The target was cytidine deaminase from the Terrabacteria group.

Target sequence: MTNLEHALLARKRAYAPYSKFLVGASIELKDGTHIYGANIENGSYGLSNCAERSALFSLLSQGYNKEDIISITIVGDTKNPISPCGACRQVMYELVPKNAKIYLSNLNGETKELTTSELLPYGFDLDEDSL

Starting minibinder sequence: RLLHLSLRQIHDIFRDLAYSIMYYVFREQDYDEAERLLREFTDLAREVAENYDGPYVQFLLAEAYEFAAERAFDIEMLKYQ

In silico complex, binder last:
Amino acid sequence: MTNLEHALLARKRAYAPYSKFLVGASIELKDGTHIYGANIENGSYGLSNCAERSALFSLLSQGYNKEDIISITIVGDTKNPISPCGACRQVMYELVPKNAKIYLSNLNGETKELTTSELLPYGFDLDEDSL
Amino acid sequence: RLLHLSLRQIHDIFRDLAYSIMYYVFREQDYDEAERLLREFTDLAREVAENYDGPYVQFLLAEAYEFAAERAFDIEMLKYQ
Repeated sequence: MTNLEHALLARKRAYAPYSKFLVGASIELKDGTHIYGANIENGSYGLSNCAERSALFSLLSQGYNKEDIISITIVGDTKNPISPCGACRQVMYELVPKNAKIYLSNLNGETKELTTSELLPYGFDLDEDSL
Repeated sequence: RLLHLSLRQIHDIFRDLAYSIMYYVFREQDYDEAERLLREFTDLAREVAENYDGPYVQFLLAEAYEFAAERAFDIEMLKYQ
């Protein structure tokens, strides 16, 4: 299965009763394992959680090593390739290795390939920023 | 008008607007419409702050203000990428 096919399977797991907007994410590990995430909405709308955070949080809480991440693929039904919000970009900046690939896709065959630095060029890094 | 609405009804209005804003920011990627809805959202927050009081109202407003700040940042970031 391709990375996009994994992300599309993950997208089916979305809980989005308020918007009906389904997003899937799949994290590819060095050993070929895929960790799925989907967006999870909440009636308290500020508690909604994006697919990419769902996948990353699950990966770490299941005991996988973030240094084993080689790619993350995110897919949704969007006009242009899906674009993560600022909060999700910062979470990916901290957790996704700098050499890993980020794939942003829509359902129309359009895919954009990035790194975390390209997605959030001036990301916040607590280990390097003592301000 | 928000007069005579329960706090639950007001929260439901915020929730529906919030999900509409997220739809236009992230699915349609229509930042003009998202900004227009965000203004409606912040106007609602101001009206609630002027006409309602109590600890639950403060909790509801805190949620609304945090959401609005995050979406305003997202819209500005995404418009210029």

All structures and binding outcomes described here came from computational prediction, and none was measured.

The first round changed binder Tyr19 to Arg and Gln29 to His, which greatly impaired predicted binding. From helix 1, Tyr19 had rested against target Tyr18, Glu41 and Tyr45 while hydrogen bonding to Ser48 and the Asn42 backbone. Gln29, in the following loop, had hydrogen bonded to target Asn80. The mutant could not be placed reliably on the target. Arginine was probably a poor substitute for a ring that both packed and bonded, though either mutation could have contributed.

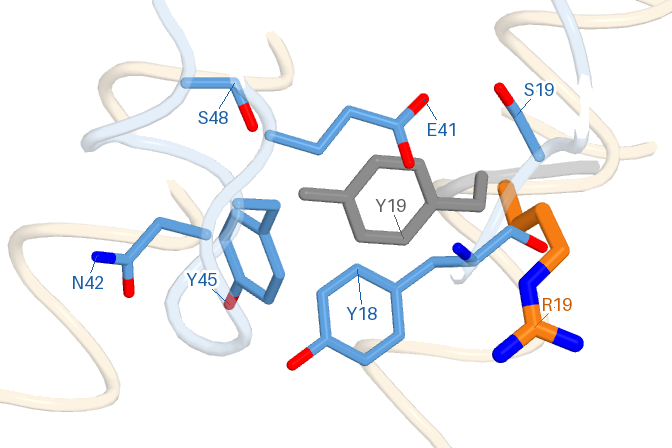
Binder Tyr19 to Arg, with the old side chain in gray, the new one in orange, and target residues including Tyr18, Asn42, Tyr45 and Ser48 in blue. Throughout, dashed lines are the polar contacts of just the one model drawn; the discussion ignores those that don't recur across predictions.

With Asp74 to Val and Gln81 to Glu, again made in the starting binder, predicted affinity fell sharply. Asp74 in helix 3 had touched target Cys85 and hydrogen bonded to the Gly86 backbone, while the terminal Gln81 had bonded to target Ser83 and Arg89. No dependable binding mode remained to inspect, but a valine side chain cannot accept a hydrogen bond, which offered one plausible cause.

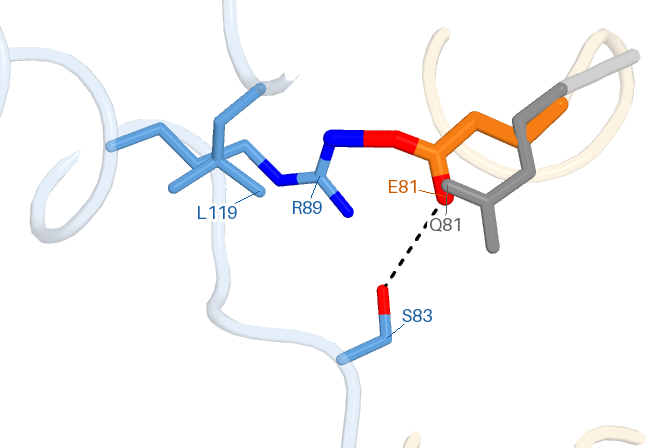
Binder Gln81 to Glu, beside target Ser83, Arg89 and Leu119.

With Phe41 to Val and Leu78 to Ile, the binder's modelled hold loosened. Phe41 had reached from helix 2 to target Tyr45, a contact the shorter valine did not maintain. In helix 3, Ile78 settled against target Ser83, which leucine had only grazed, and binder Phe26 picked up target Phe21. Thinner packing around Tyr45 seemed the likelier explanation, and the starting design remained the incumbent.

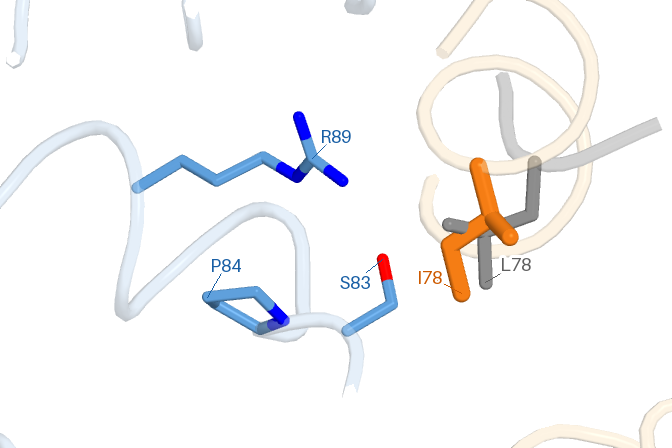
Binder Leu78 to Ile, with target Ser83, Pro84 and Arg89.

Introduced into the binder together, Arg27 to Met and Arg71 to Tyr had essentially no effect on predicted binding and were not kept. Arg27 in helix 1 had lain against target Phe21 and Asp77, making a salt bridge to Asp77 and hydrogen bonds to the target backbone. Methionine preserved only the packing, suggesting that the charge was dispensable. In helix 3, Tyr71 gave up arginine's glancing contact with target Cys85, and binder Phe73 came off target Gly86.

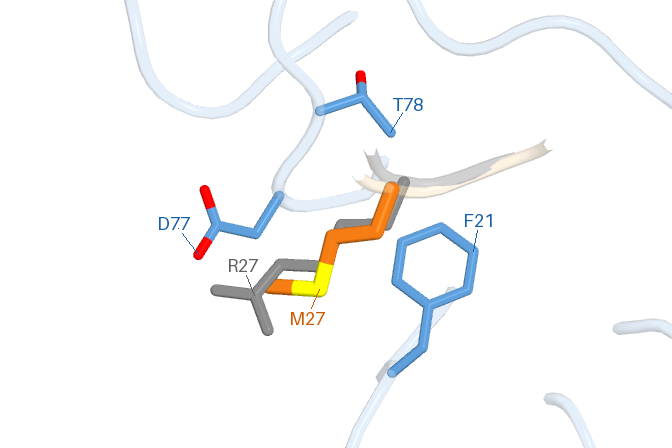
Binder Arg27 to Met, near target Phe21, Asp77 and Thr78.

The fifth round changed binder Ala18 to Trp and Met77 to Glu, and computed affinity fell. Ala18 in helix 1 had sat directly against target Tyr45, and Met77 in helix 3 against target Gly86 and Arg89. The new complex was too uncertain to read. Tryptophan may have crowded Tyr45, or glutamate may have been a poor replacement for methionine's nonpolar surface, despite the nearby arginine.

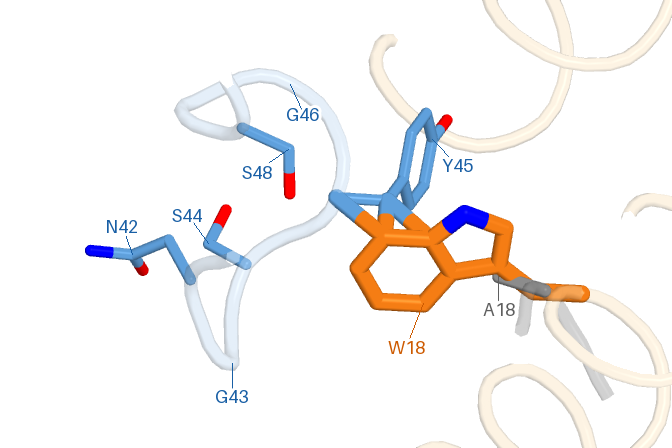
Binder Ala18 to Trp, with target Asn42 through Gly46 and Ser48.

With Arg27 to Tyr and Arg71 to Phe, the binder's predicted hold loosened. Tyr27 kept target Phe21 but no longer engaged Asp77, and Phe71 found no lasting partner. As in the Met27 variant, binder Phe26 gained target Phe21 and binder Phe73 lost target Gly86. Since that similar pair had been tolerated, a rigid ring may have suited position 27 less well than a flexible chain, although the variants also differed at position 71.

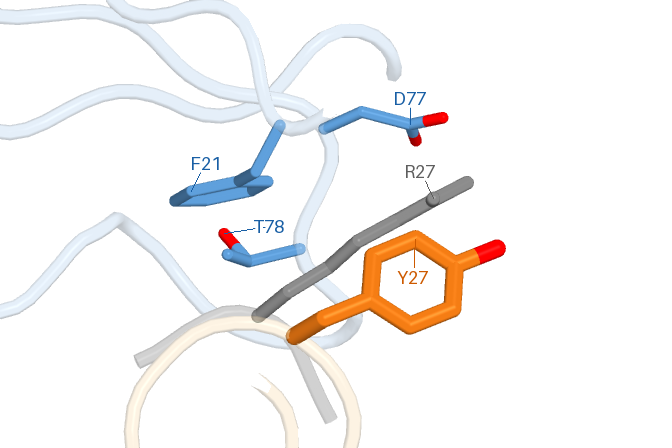
Binder Arg27 to Tyr, alongside target Phe21, Asp77 and Thr78.

Introducing Tyr19 to Ile and Asp74 to Val into the binder severely impaired modelled binding, leaving no well-defined placement on the target. Both replacements were branched hydrocarbons, unable to reproduce the side-chain hydrogen bonds from Tyr19 to target Asn42 and Ser48, or from Asp74 to target Gly86. Each position had figured in an earlier large loss, which pointed to these polar contacts without separating their contributions.

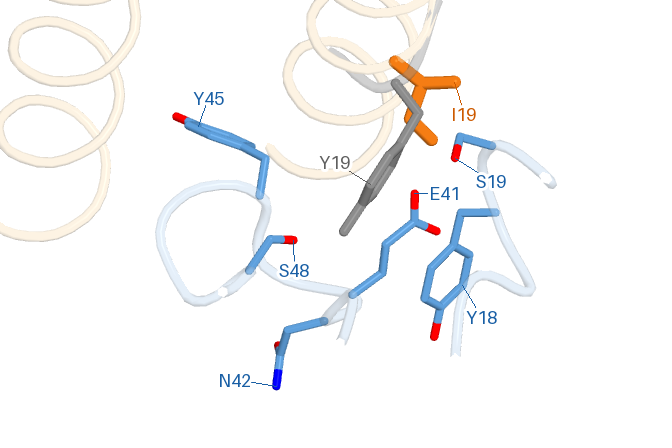
Binder Tyr19 to Ile, among target residues including Tyr18, Glu41, Asn42, Tyr45 and Ser48.

With Glu63 to Ile and Met77 to Tyr, both in binder helix 3, predicted affinity stayed about where it was. Ile63 still leaned on target Tyr45 but surrendered glutamate's hydrogen bonds to Ser44 and the Tyr45 and Gly46 backbone. Tyr77 left target Gly86, kept Arg89, reached Pro121 and bonded to the Leu119 backbone, while binder Gln81 lost its bond to target Arg89. Gains may have offset losses, or neither mattered much. The incumbent stood.

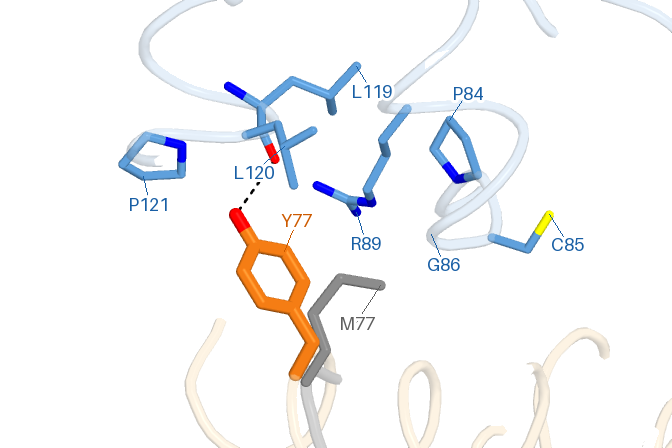
Binder Met77 to Tyr, with target residues including Gly86, Arg89, Leu119 and Pro121.

With Glu63 to Val and Met77 to Trp, the binder's computed hold was practically unchanged. Val63 retained only the packing against target Tyr45, and Trp77 traded target Gly86 for Leu120 and Pro121 while staying on Arg89. Binder Gln81 again lost its bond to that arginine. There appeared to be room for a large aromatic at position 77, but this pair brought no net benefit and was set aside.

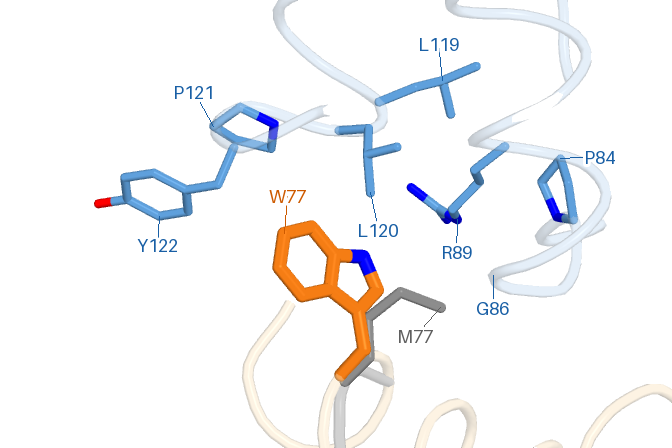
Binder Met77 to Trp, with target residues including Arg89, Leu120 and Pro121.

The tenth round introduced binder Met22 to Lys and Glu47 to Gln, with no appreciable effect on predicted binding. Neither original residue, in helices 1 and 2 respectively, had engaged the target consistently. Lys22 merely brushed target Ser48 and Gln47 remained uninvolved, in keeping with the neutral result. The starting design was still the incumbent.

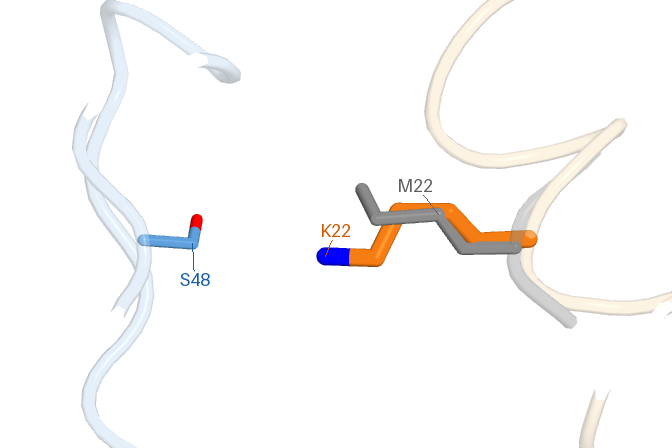
Binder Met22 to Lys, near target Ser48.

With Glu63 to Trp and Asp74 to Leu, the binder's expected affinity fell steeply, and no convincing docked arrangement emerged. The pair removed the carboxylates that had bonded to target Ser44 through Gly46 and to Gly86. Because smaller hydrophobic residues had been tolerated at position 63, losing that glutamate seemed an insufficient explanation. Tryptophan's bulk, the loss of Asp74, or both were more plausible.

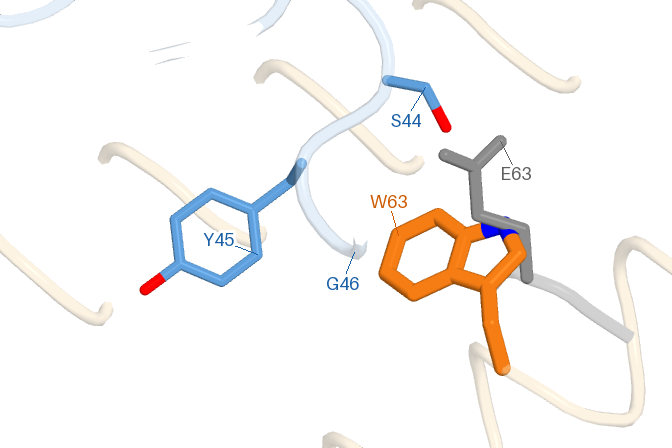
Binder Glu63 to Trp, beside target Ser44, Tyr45 and Gly46.

With Leu44 to Phe in helix 2 and Lys79 to Arg in helix 3, the binder's predicted hold tightened, and this design became the incumbent. Neither position made persistent contact with the target before or after, and binder Arg15 actually lost its packing against target Tyr45. The contacts did not explain the gain. Phenylalanine might have filled out the binder's own helical bundle, but that was conjecture.

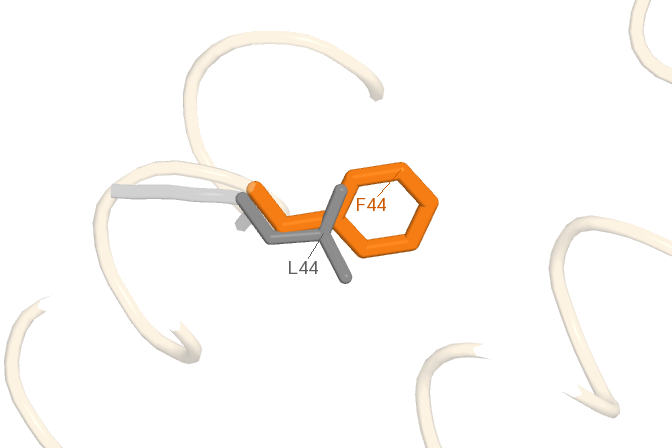
Binder Leu44 to Phe, with no target residue close enough to be drawn.

Introduced into this new incumbent, Phe26 to His and Gln29 to Asp impaired predicted binding. His26 in helix 1 stayed against target Cys85 and added a hydrogen bond to the Ser83 backbone. Asp29 still bonded to target Asn80 but no longer to its backbone. Elsewhere, binder Arg27 gained a main-chain bond to target Lys79, and binder Arg15 left target Gly43. The added bonds perhaps failed to repay the loss of phenylalanine's hydrophobicity or glutamine's reach and donor group.

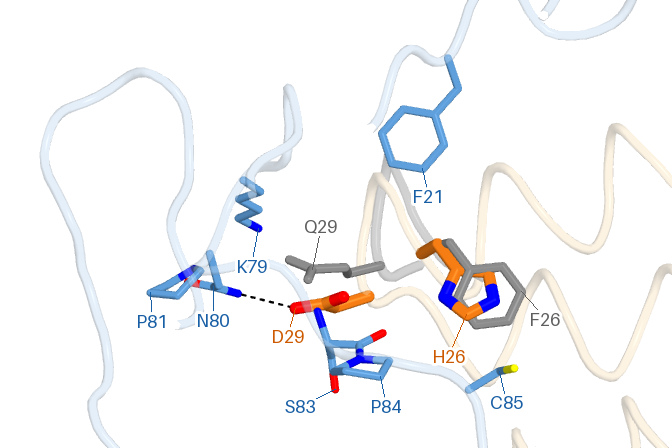
Binder Phe26 to His and Gln29 to Asp, with target residues including Asn80, Ser83 and Cys85.

With Arg27 to Lys and Met77 to Tyr, the binder's modelled affinity stayed roughly level with the incumbent's, and neither mutation was retained. Lysine, also long and positively charged, reproduced arginine's contacts with target Phe21 and Asp77, salt bridge included. Tyr77 remained on target Arg89 and exchanged packing against Cys85 and Gly86 for a bond to the Leu119 backbone, while binder Glu63 gained packing against target Gly46. It looked like a conservative swap combined with an even trade.

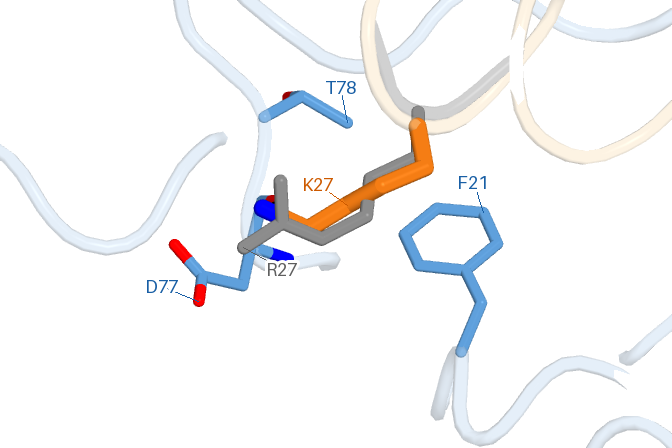
Binder Arg27 to Lys, with target Phe21, Asp77 and Thr78.

With Ile10 to Val and Val25 to Ile, both in helix 1, the binder's computed hold tightened. One side chain lost a carbon and the other gained one, and neither had a stable target partner in either form. Any benefit was presumably indirect, since the interface offered no explanation. Both mutations joined Phe44 and Arg79 in the incumbent.

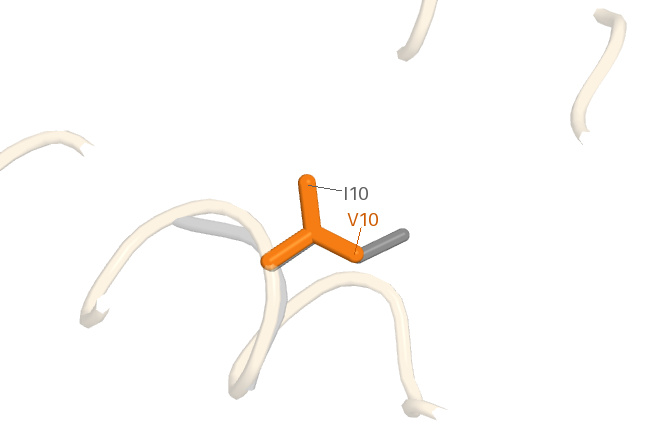
Binder Ile10 to Val, with no target residue near enough to appear.

When introduced into that binder, Tyr23 to Val and Tyr24 to Glu improved predicted binding and were carried forward. Tyr23 in helix 1 had only skimmed target Ser19 and Phe21, whereas valine packed against Ser19. Position 24 made no sustained target contact as either residue. Binder Arg27 meanwhile lost its packing and backbone hydrogen bond with target Asp77. The compact valine may have fitted this target loop better, though the glutamate could share the credit.

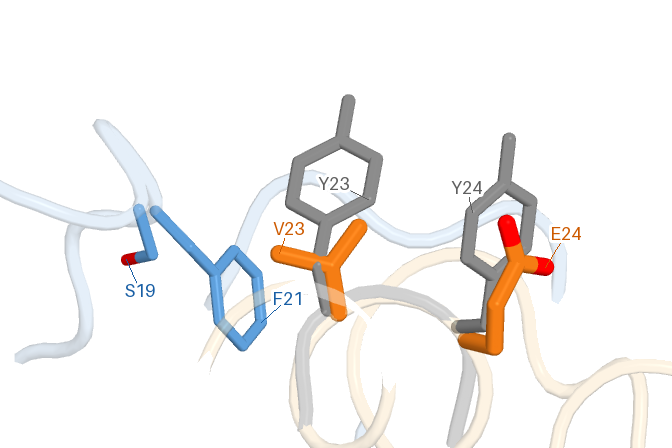
Binder Tyr23 to Val and Tyr24 to Glu, with target Ser19 and Phe21.

That design was the best overall and was predicted to bind far better than the start, with a confidently modelled interface. It carried Ile10 to Val, Tyr23 to Val, Tyr24 to Glu, Val25 to Ile, Leu44 to Phe and Lys79 to Arg.

Final sequence: RLLHLSLRQVHDIFRDLAYSIMVEIFREQDYDEAERLLREFTDFAREVAENYDGPYVQFLLAEAYEFAAERAFDIEMLRYQ

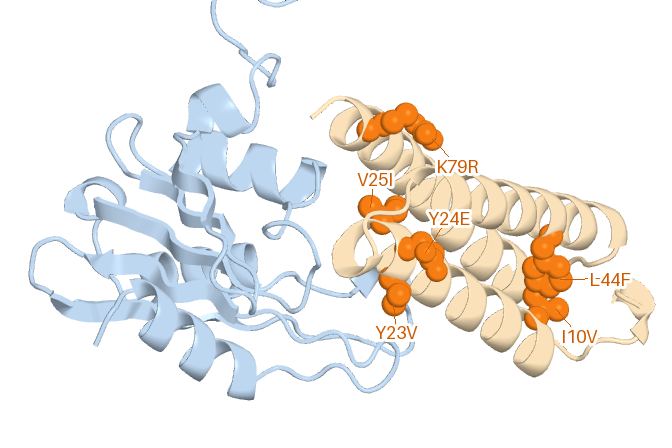
The whole final complex, with the target in pale blue, the binder in pale orange and the side chains that differ from the start as orange spheres.

Taken together, the predictions favored a binder that surrounded target Tyr45 with aromatic side chains, namely Phe14, Tyr19, Phe41 and Phe67, alongside a small Ala18. Binder Tyr19 also supplied hydrogen bonds to target Asn42 and Ser48, and binder Arg15 covered target Tyr18 and Gly43. Along the target stretch from Asn80 to Arg89, they favored hydrophobic packing from binder Phe26, Phe73 and Met77, with hydrogen bonds from Gln29, Asp74 and Gln81. There was latitude at binder position 27, which accepted long flexible chains against target Phe21, at position 77, which accepted large aromatics, and at position 63, where isoleucine or valine served when paired with those aromatics.

The predictions disfavored every variant that replaced binder Tyr19 or Asp74, and heavily so. They also went against pairs containing a bulky residue at binder position 18, a small one at 41, histidine at 26, tyrosine at 27, or an acid at 29 or 77, although no mutation was tested alone. The predicted gains all came from keeping the main interface residues and adjusting their surroundings, with a compact side chain facing target Ser19 and changes at positions that had no regular contact with the target.